The target is a PDZ domain-containing protein from the alga Symbiodinium, and the chain shown may be only one domain of it. PDZ domains commonly hold the tail ends of partner proteins in a groove beside a strand and a helix.

Target sequence: MADTGRTLGEEFDVMLSGGSGKWRLGAFTFKEHNGLRIAAIHSTGALCDWNKAHPEKQVKAGDLLVEIDSQKPEGGMRGNGKELYEELLRVPRPCRLVIGAGPLHVG

The binder is a nanobody, a single antibody domain that reaches its target mainly through three loops, CDR1, CDR2 and CDR3. Residues are numbered sequentially along each chain shown.

Starting nanobody: EVQLVESGGGQVETGGSLRLSCQASGSLSSLDSVAWFRQRPGKEREFVATIEIGEGDTTYGSSVKGRFTISRDNAKSTVYLQMNSLKPEDTAVYYCYAESPRDDSWGQGTQVTVSS

Folding the sequences together gives this model.
């Protein structure tokens, strides 16, 4: 159940805390119809920092970004991969990402 | 839309080296990342390596880490994959892929064959 017993498609939150200046997700992605696929996680960036701080709740290659919540009154944004990619370019931190646990293979 | 052309594939013996090139039709600075994927016979495309154009950060698939190196030459609008200590299981069509804010692009692939 913990960090080794992930359920495919199960959603979990990633809270990207505030930082100074411009930020970057730090991932290589594919724009898919139902979300933004995390194909690889870079050695620096917000996801790498999250994974170091949260070994029990890591984002892994193959996971799908399904929602970005800038915590403004209009609420979180769900969309296809292109829409989410564009939102990442303008969303400030702090923000909440909703990640769907992916398969072991990115296909 | 940026066009990508891979080159540098060929046949090499086990333990050998090859360098693949991925030339983009425009400046690399318009791209967020460039990655190499490969498709081994009968398998799905799998991640090999990526470089984030702005920061220069690199990431490698576990099967190639330590043997392959991704790099770039901004003046030539080209990303490279240096492949050392090649093994028969590295035989595949290698594809370059560009991630950008507007559109993503795939190259057409270059064949690498590693003989025993």
């Amino acid at each position: 159940m913990a960090d080794t017993g992930r359920t495919l498609g199960e959603e979990f939150d990633v809270m990207l805390s505030g930082g100074s200046g411009k930020w970057r997700l730090g991932a290589f992605t594919f724009k898919e119809h139902n979300g933004l696929r995390i194909a690889a996680i870079h050695s620096t960036g917000a996801l790498c920092d999250w994974n170091k701080a949260h070994p029990e709740k890591q984002v892994k290659a193959g996971d799908l970004l399904v929602e970005i919540d800038s915590q403004k009154p209009e609420g979180g944004m769900r969309g296809n991969g292109k829409e989410l990619y564009e939102e990442l370019l303008r969303v400030p931190r702090p923000c909440r990402l909703v990640i769907g646990a992916g398969p072991l293979h990115v296909g | 839309e940026v066009q990508l052309v891979e080159s540098g594939g060929g046949q090499v013996e086990t333990g050998g080296s090859l360098r693949l090139s991925c030339q983009a039709s425009g400046s690399l600075s318009s791209l967020d990342s460039v990655a190499w994927f490969r498709q081994r016979p009968g398998k799905e495309r799998e991640f090999v390596a990526t470089i984030e154009i702005g920061e220069g950060d690199t990431t490698y698939g576990s099967s190639v880490k330590g043997r392959f190196t991704i790099s770039r030459d901004n003046a030539k609008s080209t990303v490279y994959l240096q492949m050392n200590s090649l093994k028969p299981e590295d035989t595949a069509v290698y594809y370059c892929y560009a991630e950008s804010p507007r559109d993503d692009s795939w190259g057409q692939g270059t064949q690498v064959t590693v003989s025993s």

Everything below, shapes and binding changes alike, was computed by a model; nothing was measured.

In its modelled pose, the starting design lay over the target's strand residues Phe28, Thr29, Phe30 and Lys31. Binder residues Ser33, Ala35, Phe37, Thr50 and Tyr97 packed against Phe28, and Phe37, Tyr97 and Trp106 reached Phe30. In CDR3, Glu99 hydrogen-bonded to Thr29. Around this greasy center lay charge: Glu52 and Asp57 of CDR2 paired with the target's Arg24, and Asp104 of CDR3 with its Lys31.

Each trial altered the best design so far. Changes were carried forward only after a predicted gain; otherwise the next trial began from the same design.

## Trial 1: A35R and P101T

Ala35, in CDR1, packed on the target's Phe28, while Pro101, in CDR3, rested on Leu89. The changes put a long, charged arginine at the first position and a small polar threonine at the second. The outcome was a large predicted loss, and the model could not place the variant with confidence, so its new contacts are unknown. Arginine's bulk and charge probably suited the surface of Phe28 poorly, though the two changes were not separated.

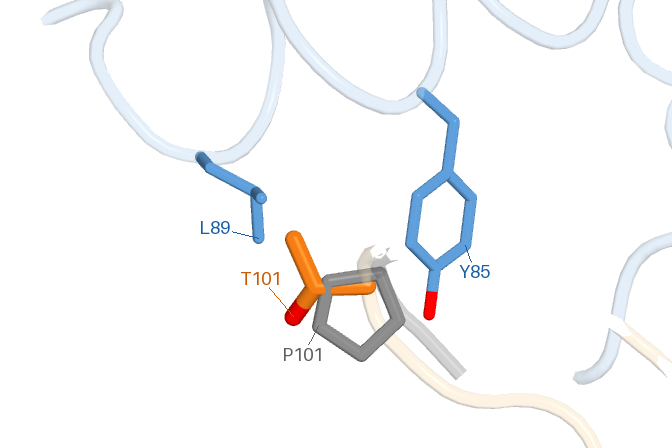
P101T near target residues Tyr85 and Leu89, with the old side chain in gray, the new one in orange and the target in blue. In every panel, a dashed line is a polar contact in that particular model; the description keeps to bonds found in a majority of the models.

## Trial 2: P101I and D104L

Pro101 again started against the target's Leu89. Asp104, near the end of CDR3, packed on Lys31 and formed a salt bridge with it. Both positions received greasy, branched side chains. The model predicted a large loss and again gave no reliable placement. Leucine carries no charge, so it could not have replaced the salt bridge to Lys31; that may be part of the reason.

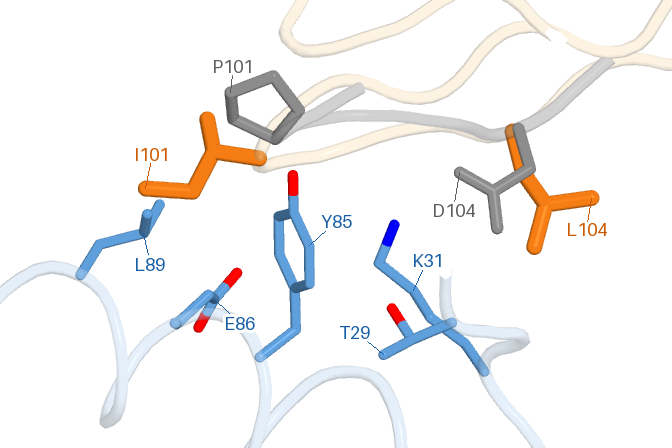
P101I and D104L beside target residues Thr29, Lys31, Tyr85, Glu86 and Leu89.

## Trial 3: D32M, T59P and E99D

Three positions changed here. Asp32 of CDR1 hydrogen-bonded to the target's Tyr85, and Thr59 of CDR2 to its His42. Glu99 packed on Phe28, Thr29 and Tyr85 and hydrogen-bonded to both the backbone and the side chain of Thr29. A large loss was predicted, without a trustworthy pose. Methionine and proline offer little to replace polar contacts, which may have counted, but the trial cannot say how much E99D contributed.

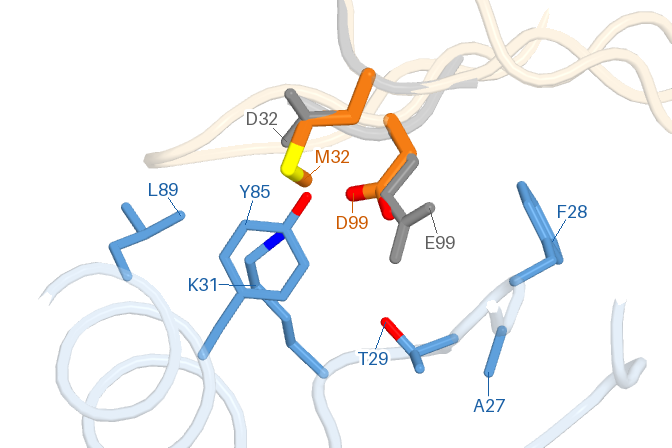
D32M and E99D near target residues Ala27, Phe28, Thr29, Lys31, Tyr85 and Leu89.

## Trial 4: D32V and T59F

The same two hydrogen-bonding positions, Asp32 facing the target's Tyr85 and Thr59 facing His42, now received valine and phenylalanine. Once more the predicted loss was large and the pose uncertain. Neither new side chain can form an ordinary hydrogen bond, a likely weakness of the pair.

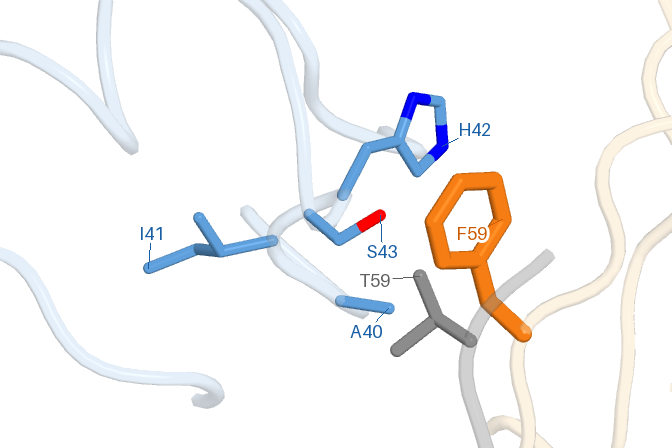
T59F beside target residues Ala40, Ile41, His42 and Ser43.

## Trial 5: E52V and R102L

Glu52, in CDR2, packed on the target's Arg24 and His42 and formed a salt bridge with Arg24. Arg102, in CDR3, made a hydrogen bond from its backbone to Lys82. Both charged residues became greasy ones. This brought a predicted gain, and both changes were carried forward.

The contacts do not readily explain it. Val52 only grazed Arg24 and His42, and Leu102 only grazed Lys82. Thr59 gained packing on His42, but Thr50 lost Phe28, Glu55 lost its packing on Arg24, and Asp57 lost His42. One possibility is that removing Arg102 eased repulsion with the like-charged Lys82.

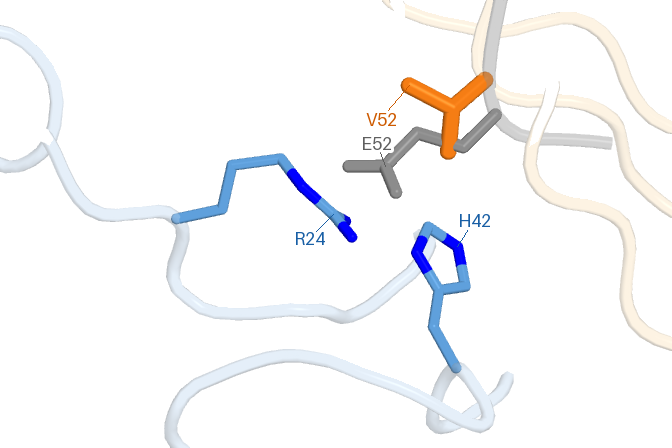
E52V near target residues Arg24 and His42.

## Trial 6: S33Q, T59M and Y97K

In the best design so far, Ser33 of CDR1 packed on the target's Phe28, Thr59 on His42, and Tyr97 of CDR3 on Phe28 and Phe30. The changes gave Ser33 a longer polar side chain, Thr59 a longer greasy one, and Tyr97 a flexible, positively charged one. The result was a predicted gain, and all three were kept.

Gln33 still packed on Phe28 and now hydrogen-bonded to the backbone of Ala27 and to His42. Met59 kept its place on His42, and Lys97 still covered both phenylalanines. Leu102 gained a backbone hydrogen bond to Lys31, while Asp32 lost packing on Tyr85. Glutamine's longer, polar side chain plausibly helped, though no variant isolated it.

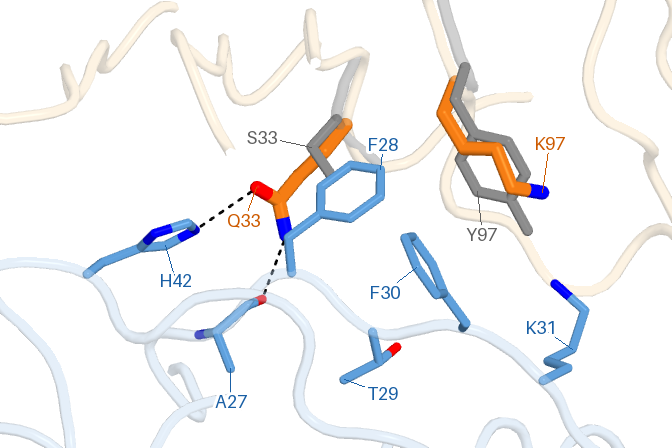
S33Q and Y97K among target residues Ala27, Phe28, Thr29, Phe30, Lys31 and His42.

## Trial 7: K97N and D104N

Lys97 lay against the target's Phe28 and Phe30; Asp104 by now had no steady contact with the target. Both became asparagine. A large loss was predicted, and the new pose was not dependable. Asparagine is shorter than lysine and probably covers the two aromatic rings less well. The part played by D104N is unclear.

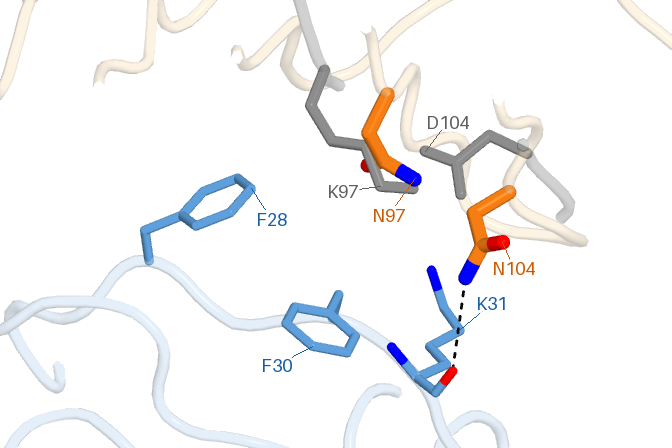
K97N and D104N near target residues Phe28, Phe30 and Lys31.

## Trial 8: A98V and P101Q

Ala98, in CDR3, made only a glancing contact with the target's Phe28. Pro101 packed on Tyr85 and made a backbone hydrogen bond to Lys82. Valine and glutamine replaced them, and the model forecast a large loss. Val98 had no steady contact, and Gln101 packed on Leu89 instead of keeping its former partners. Thr50 also lost His42. Losing the Lys82 and Tyr85 contacts fits the result, but either change could have caused the shift.

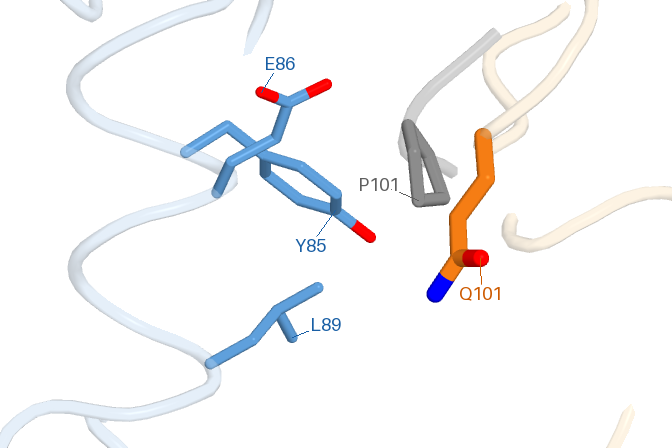
P101Q beside target residues Tyr85, Glu86 and Leu89.

## Trial 9: S100R and D103T

Ser100 made a backbone hydrogen bond to the target's Lys31, and its CDR3 neighbor Asp103 lightly touched Lys82. The changes installed a large, positive arginine and a neutral threonine. The predicted loss was large, with no clear placement of the binder. Arginine is much bulkier than serine and may have crowded this close stretch of the loop.

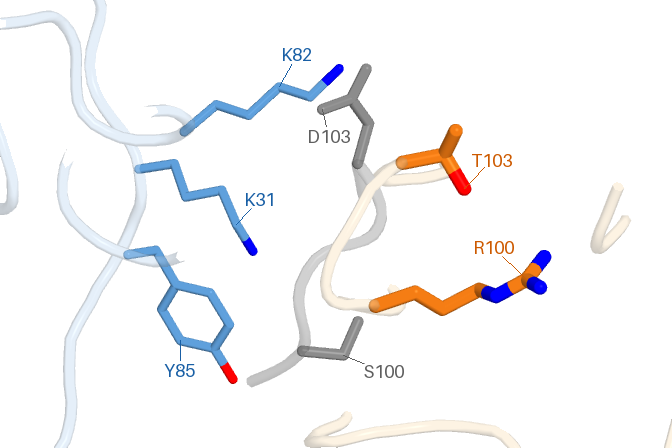
S100R and D103T near target residues Lys31, Lys82 and Tyr85.

## Trial 10: E55L, A98I and E99D

Glu55, in CDR2, formed salt bridges with the target's Lys22 and Arg24. Ala98 grazed Phe28, and Glu99 packed on Phe28 and Tyr85 while hydrogen-bonding to Thr29. Together the three changes gave a predicted loss, less severe than many before it.

Asp99 kept the Thr29 hydrogen bonds and added a salt bridge to Lys31. Ile98 touched Phe28 as lightly as alanine had, but Leu55 only brushed Arg24. Elsewhere, Asp57 lost its salt bridge with Arg24, and Leu102 its bond to Lys31. Uncharged leucine cannot pair with Lys22 or Arg24, which probably hurt.

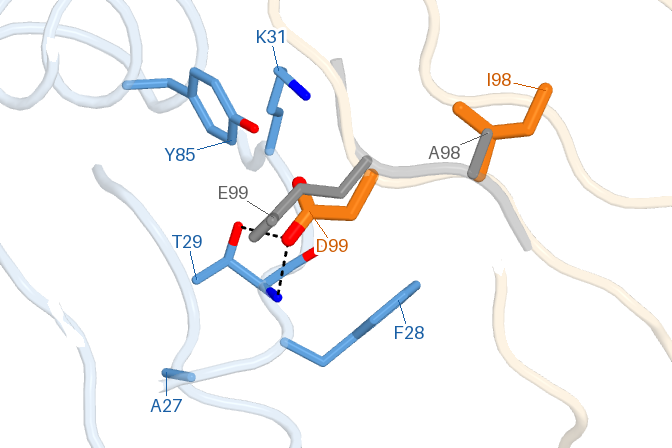
A98I and E99D among target residues Ala27, Phe28, Thr29, Lys31 and Tyr85.

## Trial 11: Q33A, S100D and L102F

Gln33 hydrogen-bonded to the backbone of the target's Ala27 and to His42, and packed on Phe28. Ser100 and Leu102 each made a backbone hydrogen bond to Lys31. The changes shortened the first side chain, charged the second and made the third aromatic. The model predicted a large loss and no reliable pose. Alanine cannot make glutamine's side-chain hydrogen bonds, a likely but unisolated cause.

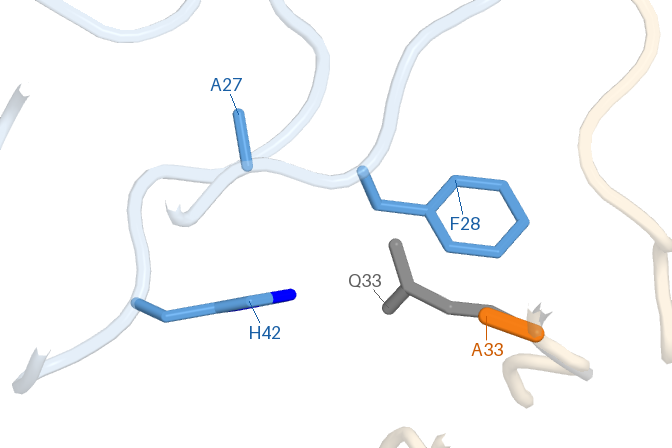
Q33A near target residues Ala27, Phe28 and His42.

## Trial 12: V34K and S100L

Val34, in CDR1, barely met the target's Phe28, and Ser100 held Lys31 through its backbone. Lysine and leucine took their places, with a large predicted loss. Lys34 made the same faint contact as valine, but Leu100 merely skimmed Lys31. Phe37 let go of Phe30 and Ala39, and Pro101 lost its bond to Lys82; the binder's Leu31 gained packing on Leu89. Leucine's extra bulk at position 100 may have disturbed the fit.

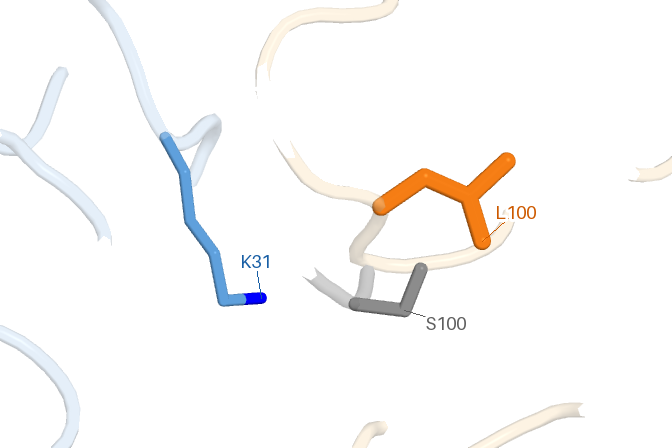
S100L beside target residue Lys31.

## Trial 13: E99W and S100I

Glu99 packed on the target's Phe28 and Tyr85 and hydrogen-bonded to the backbone and side chain of Thr29; next to it, Ser100 bonded through its backbone to Lys31. Both became large, greasy residues, the first an aromatic one. A large loss was predicted, and no firm pose emerged. Tryptophan lacks the acid group that engaged Thr29, which probably mattered.

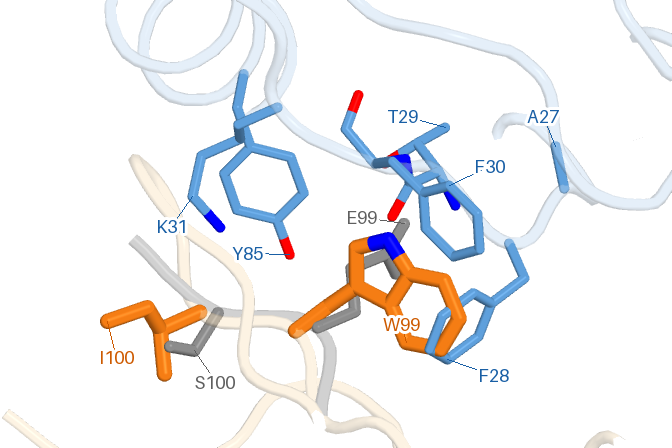
E99W and S100I among target residues Ala27, Phe28, Thr29, Phe30, Lys31 and Tyr85.

## Trial 14: E55D and S100D

Glu55 paired with the target's Lys22 and Arg24, and Ser100 made its backbone hydrogen bond to Lys31. Aspartate went in at both positions. The prediction was a large loss. Asp55 kept Arg24 but not Lys22, and Asp100 only grazed Lys31. Pro101 lost Lys82 and Tyr85, and Leu102 lost Lys31. The weakened CDR3 contacts fit the outcome, though the trial does not show which change disturbed them.

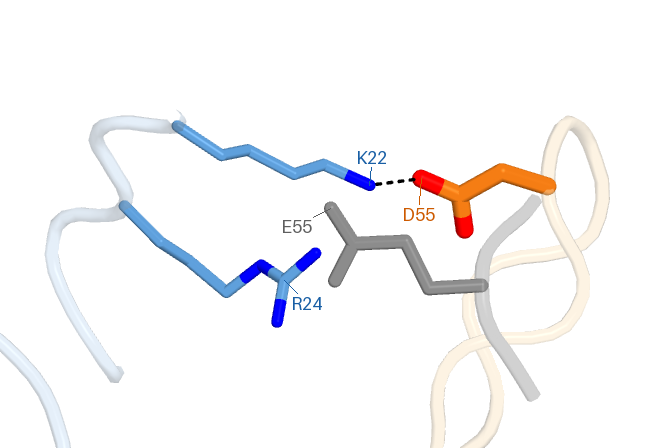
E55D near target residues Lys22 and Arg24.

## Trial 15: D57I and L102V

Asp57, in CDR2, formed a salt bridge with the target's Arg24, and Leu102 made a backbone hydrogen bond to Lys31. Isoleucine and valine replaced them, for a predicted loss of moderate size. Ile57 had no steady contact, while the backbone bond at Val102 moved to Lys82. Met59 gained packing on Ile41. The lost charge pairing at Arg24 is a reasonable explanation.

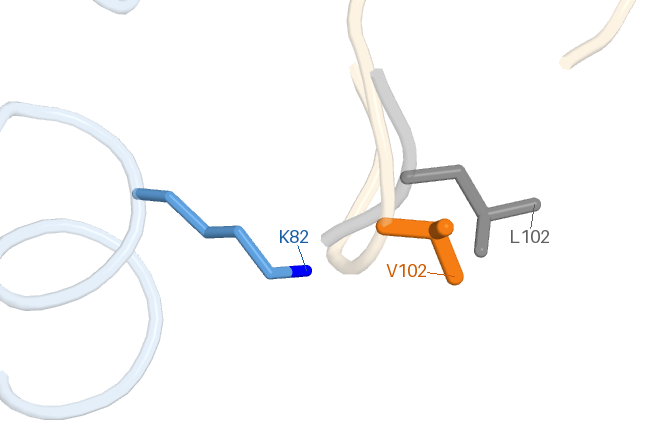
L102V beside target residue Lys82.

## Trial 16: E55N and D57S

Glu55 paired with the target's Lys22 and Arg24, and Asp57 also paired with Arg24. Both acids became neutral polar residues. The model predicted a large loss and could not settle the pose. Removing two negative charges facing a positive patch probably weakened the attraction.

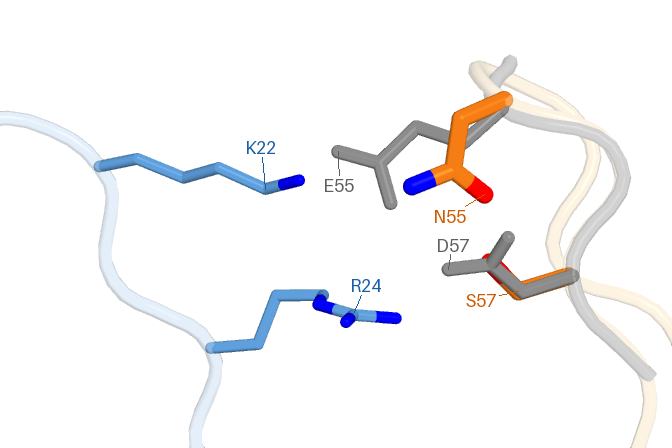
E55N and D57S near target residues Lys22 and Arg24.

## Trial 17: M59T and E99D

Met59 packed on the target's His42. Glu99 packed on Phe28 and Tyr85 and hydrogen-bonded to Thr29. One change restored the original threonine; the other shortened the acid while keeping its charge. A predicted gain followed, and both changes were carried forward.

Thr59 still packed on His42 and added a hydrogen bond to the backbone of Ser43. Asp99 kept its Thr29 bonds and gained a salt bridge to Lys31, though it gave up Tyr85. Asp32 exchanged its bond to Tyr85 for a salt bridge with Arg24, as Asp57 lost its own. The added polar and charged contacts plausibly account for the gain.

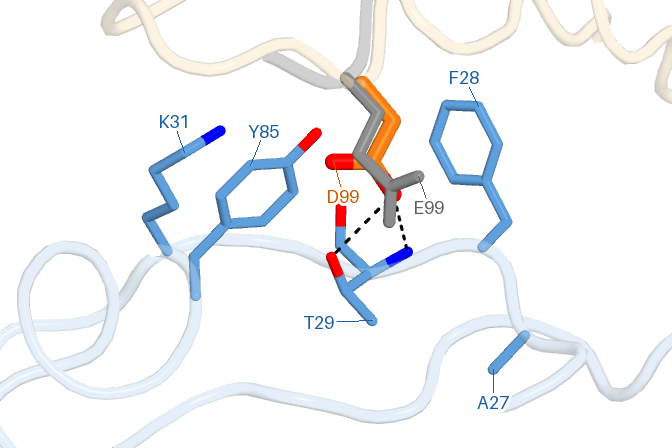
E99D among target residues Ala27, Phe28, Thr29, Lys31 and Tyr85.

## Trial 18: Q33E and D103Y

Gln33 packed on the target's Phe28 and hydrogen-bonded to His42 and the backbone of Ala27. Asp103 lightly touched Lys31 and Lys82. The changes made the first side chain acidic and the second a large aromatic. The outcome was a predicted loss, though not among the largest. Glu33 kept Phe28 and His42 but lost Ala27, and Tyr103 only grazed Lys31. Asp32 returned to Tyr85 and lost its salt bridge with Arg24. The missing Ala27 bond may have contributed.

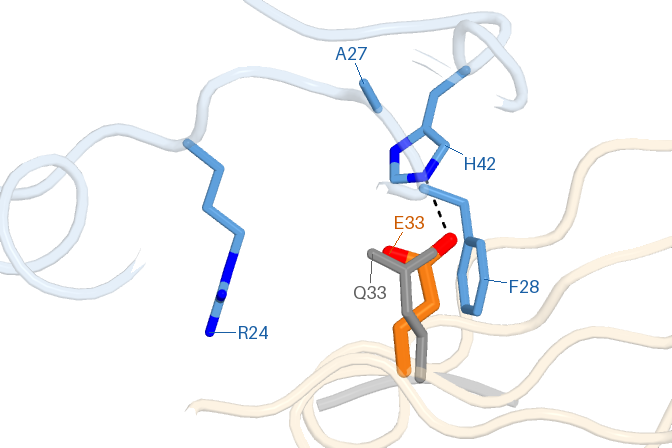
Q33E near target residues Arg24, Ala27, Phe28 and His42.

## The final design

The best design overall was the one from trial 17, a large predicted gain over the start, with a confidently modelled interface. It differs from the start by S33Q, E52V, Y97K, E99D and R102L; position 59 ended as the threonine it began with.

Final nanobody: EVQLVESGGGQVETGGSLRLSCQASGSLSSLDQVAWFRQRPGKEREFVATIVIGEGDTTYGSSVKGRFTISRDNAKSTVYLQMNSLKPEDTAVYYCKADSPLDDSWGQGTQVTVSS

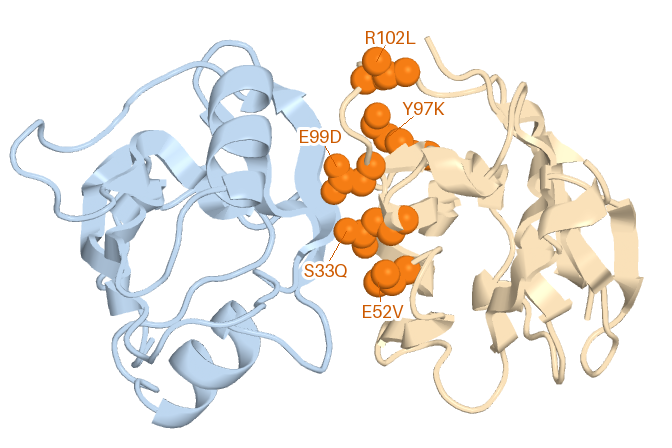
The whole final complex, with the target in pale blue, the binder in pale orange and the side chains that differ from the start as orange spheres.

## What this target wants from a binder

The predictions favor a greasy center ringed by well-placed polar and acidic groups. Ala35, Phe37 and Trp106 cover the target's Phe28 and Phe30, helped by the long side chain of Lys97; arginine at 35 and asparagine at 97 appeared only in losing combinations.

Position 33 seems to want a side chain long enough to hydrogen-bond and neutral like glutamine, since alanine and glutamate both came with losses. At 99, an acid suits Thr29, and aspartate can also pair with Lys31. E99D occurred in losing trials too, but always with other changes. Threonine at 59 looks suitable, and methionine was tolerated.

Near Lys22 and Arg24, the predictions favor keeping acids at 32, 55 and 57, although these share the work and Glu52 proved dispensable alongside R102L. In CDR3, serine at 100 and proline at 101 are best left alone: every replacement tried came with a loss, though never by itself. Leucine at 102 did better than phenylalanine or valine in the combinations tested. What to avoid, then, is bulk at 100, lost acids facing Arg24, and the assumption that more contacts always mean a better prediction.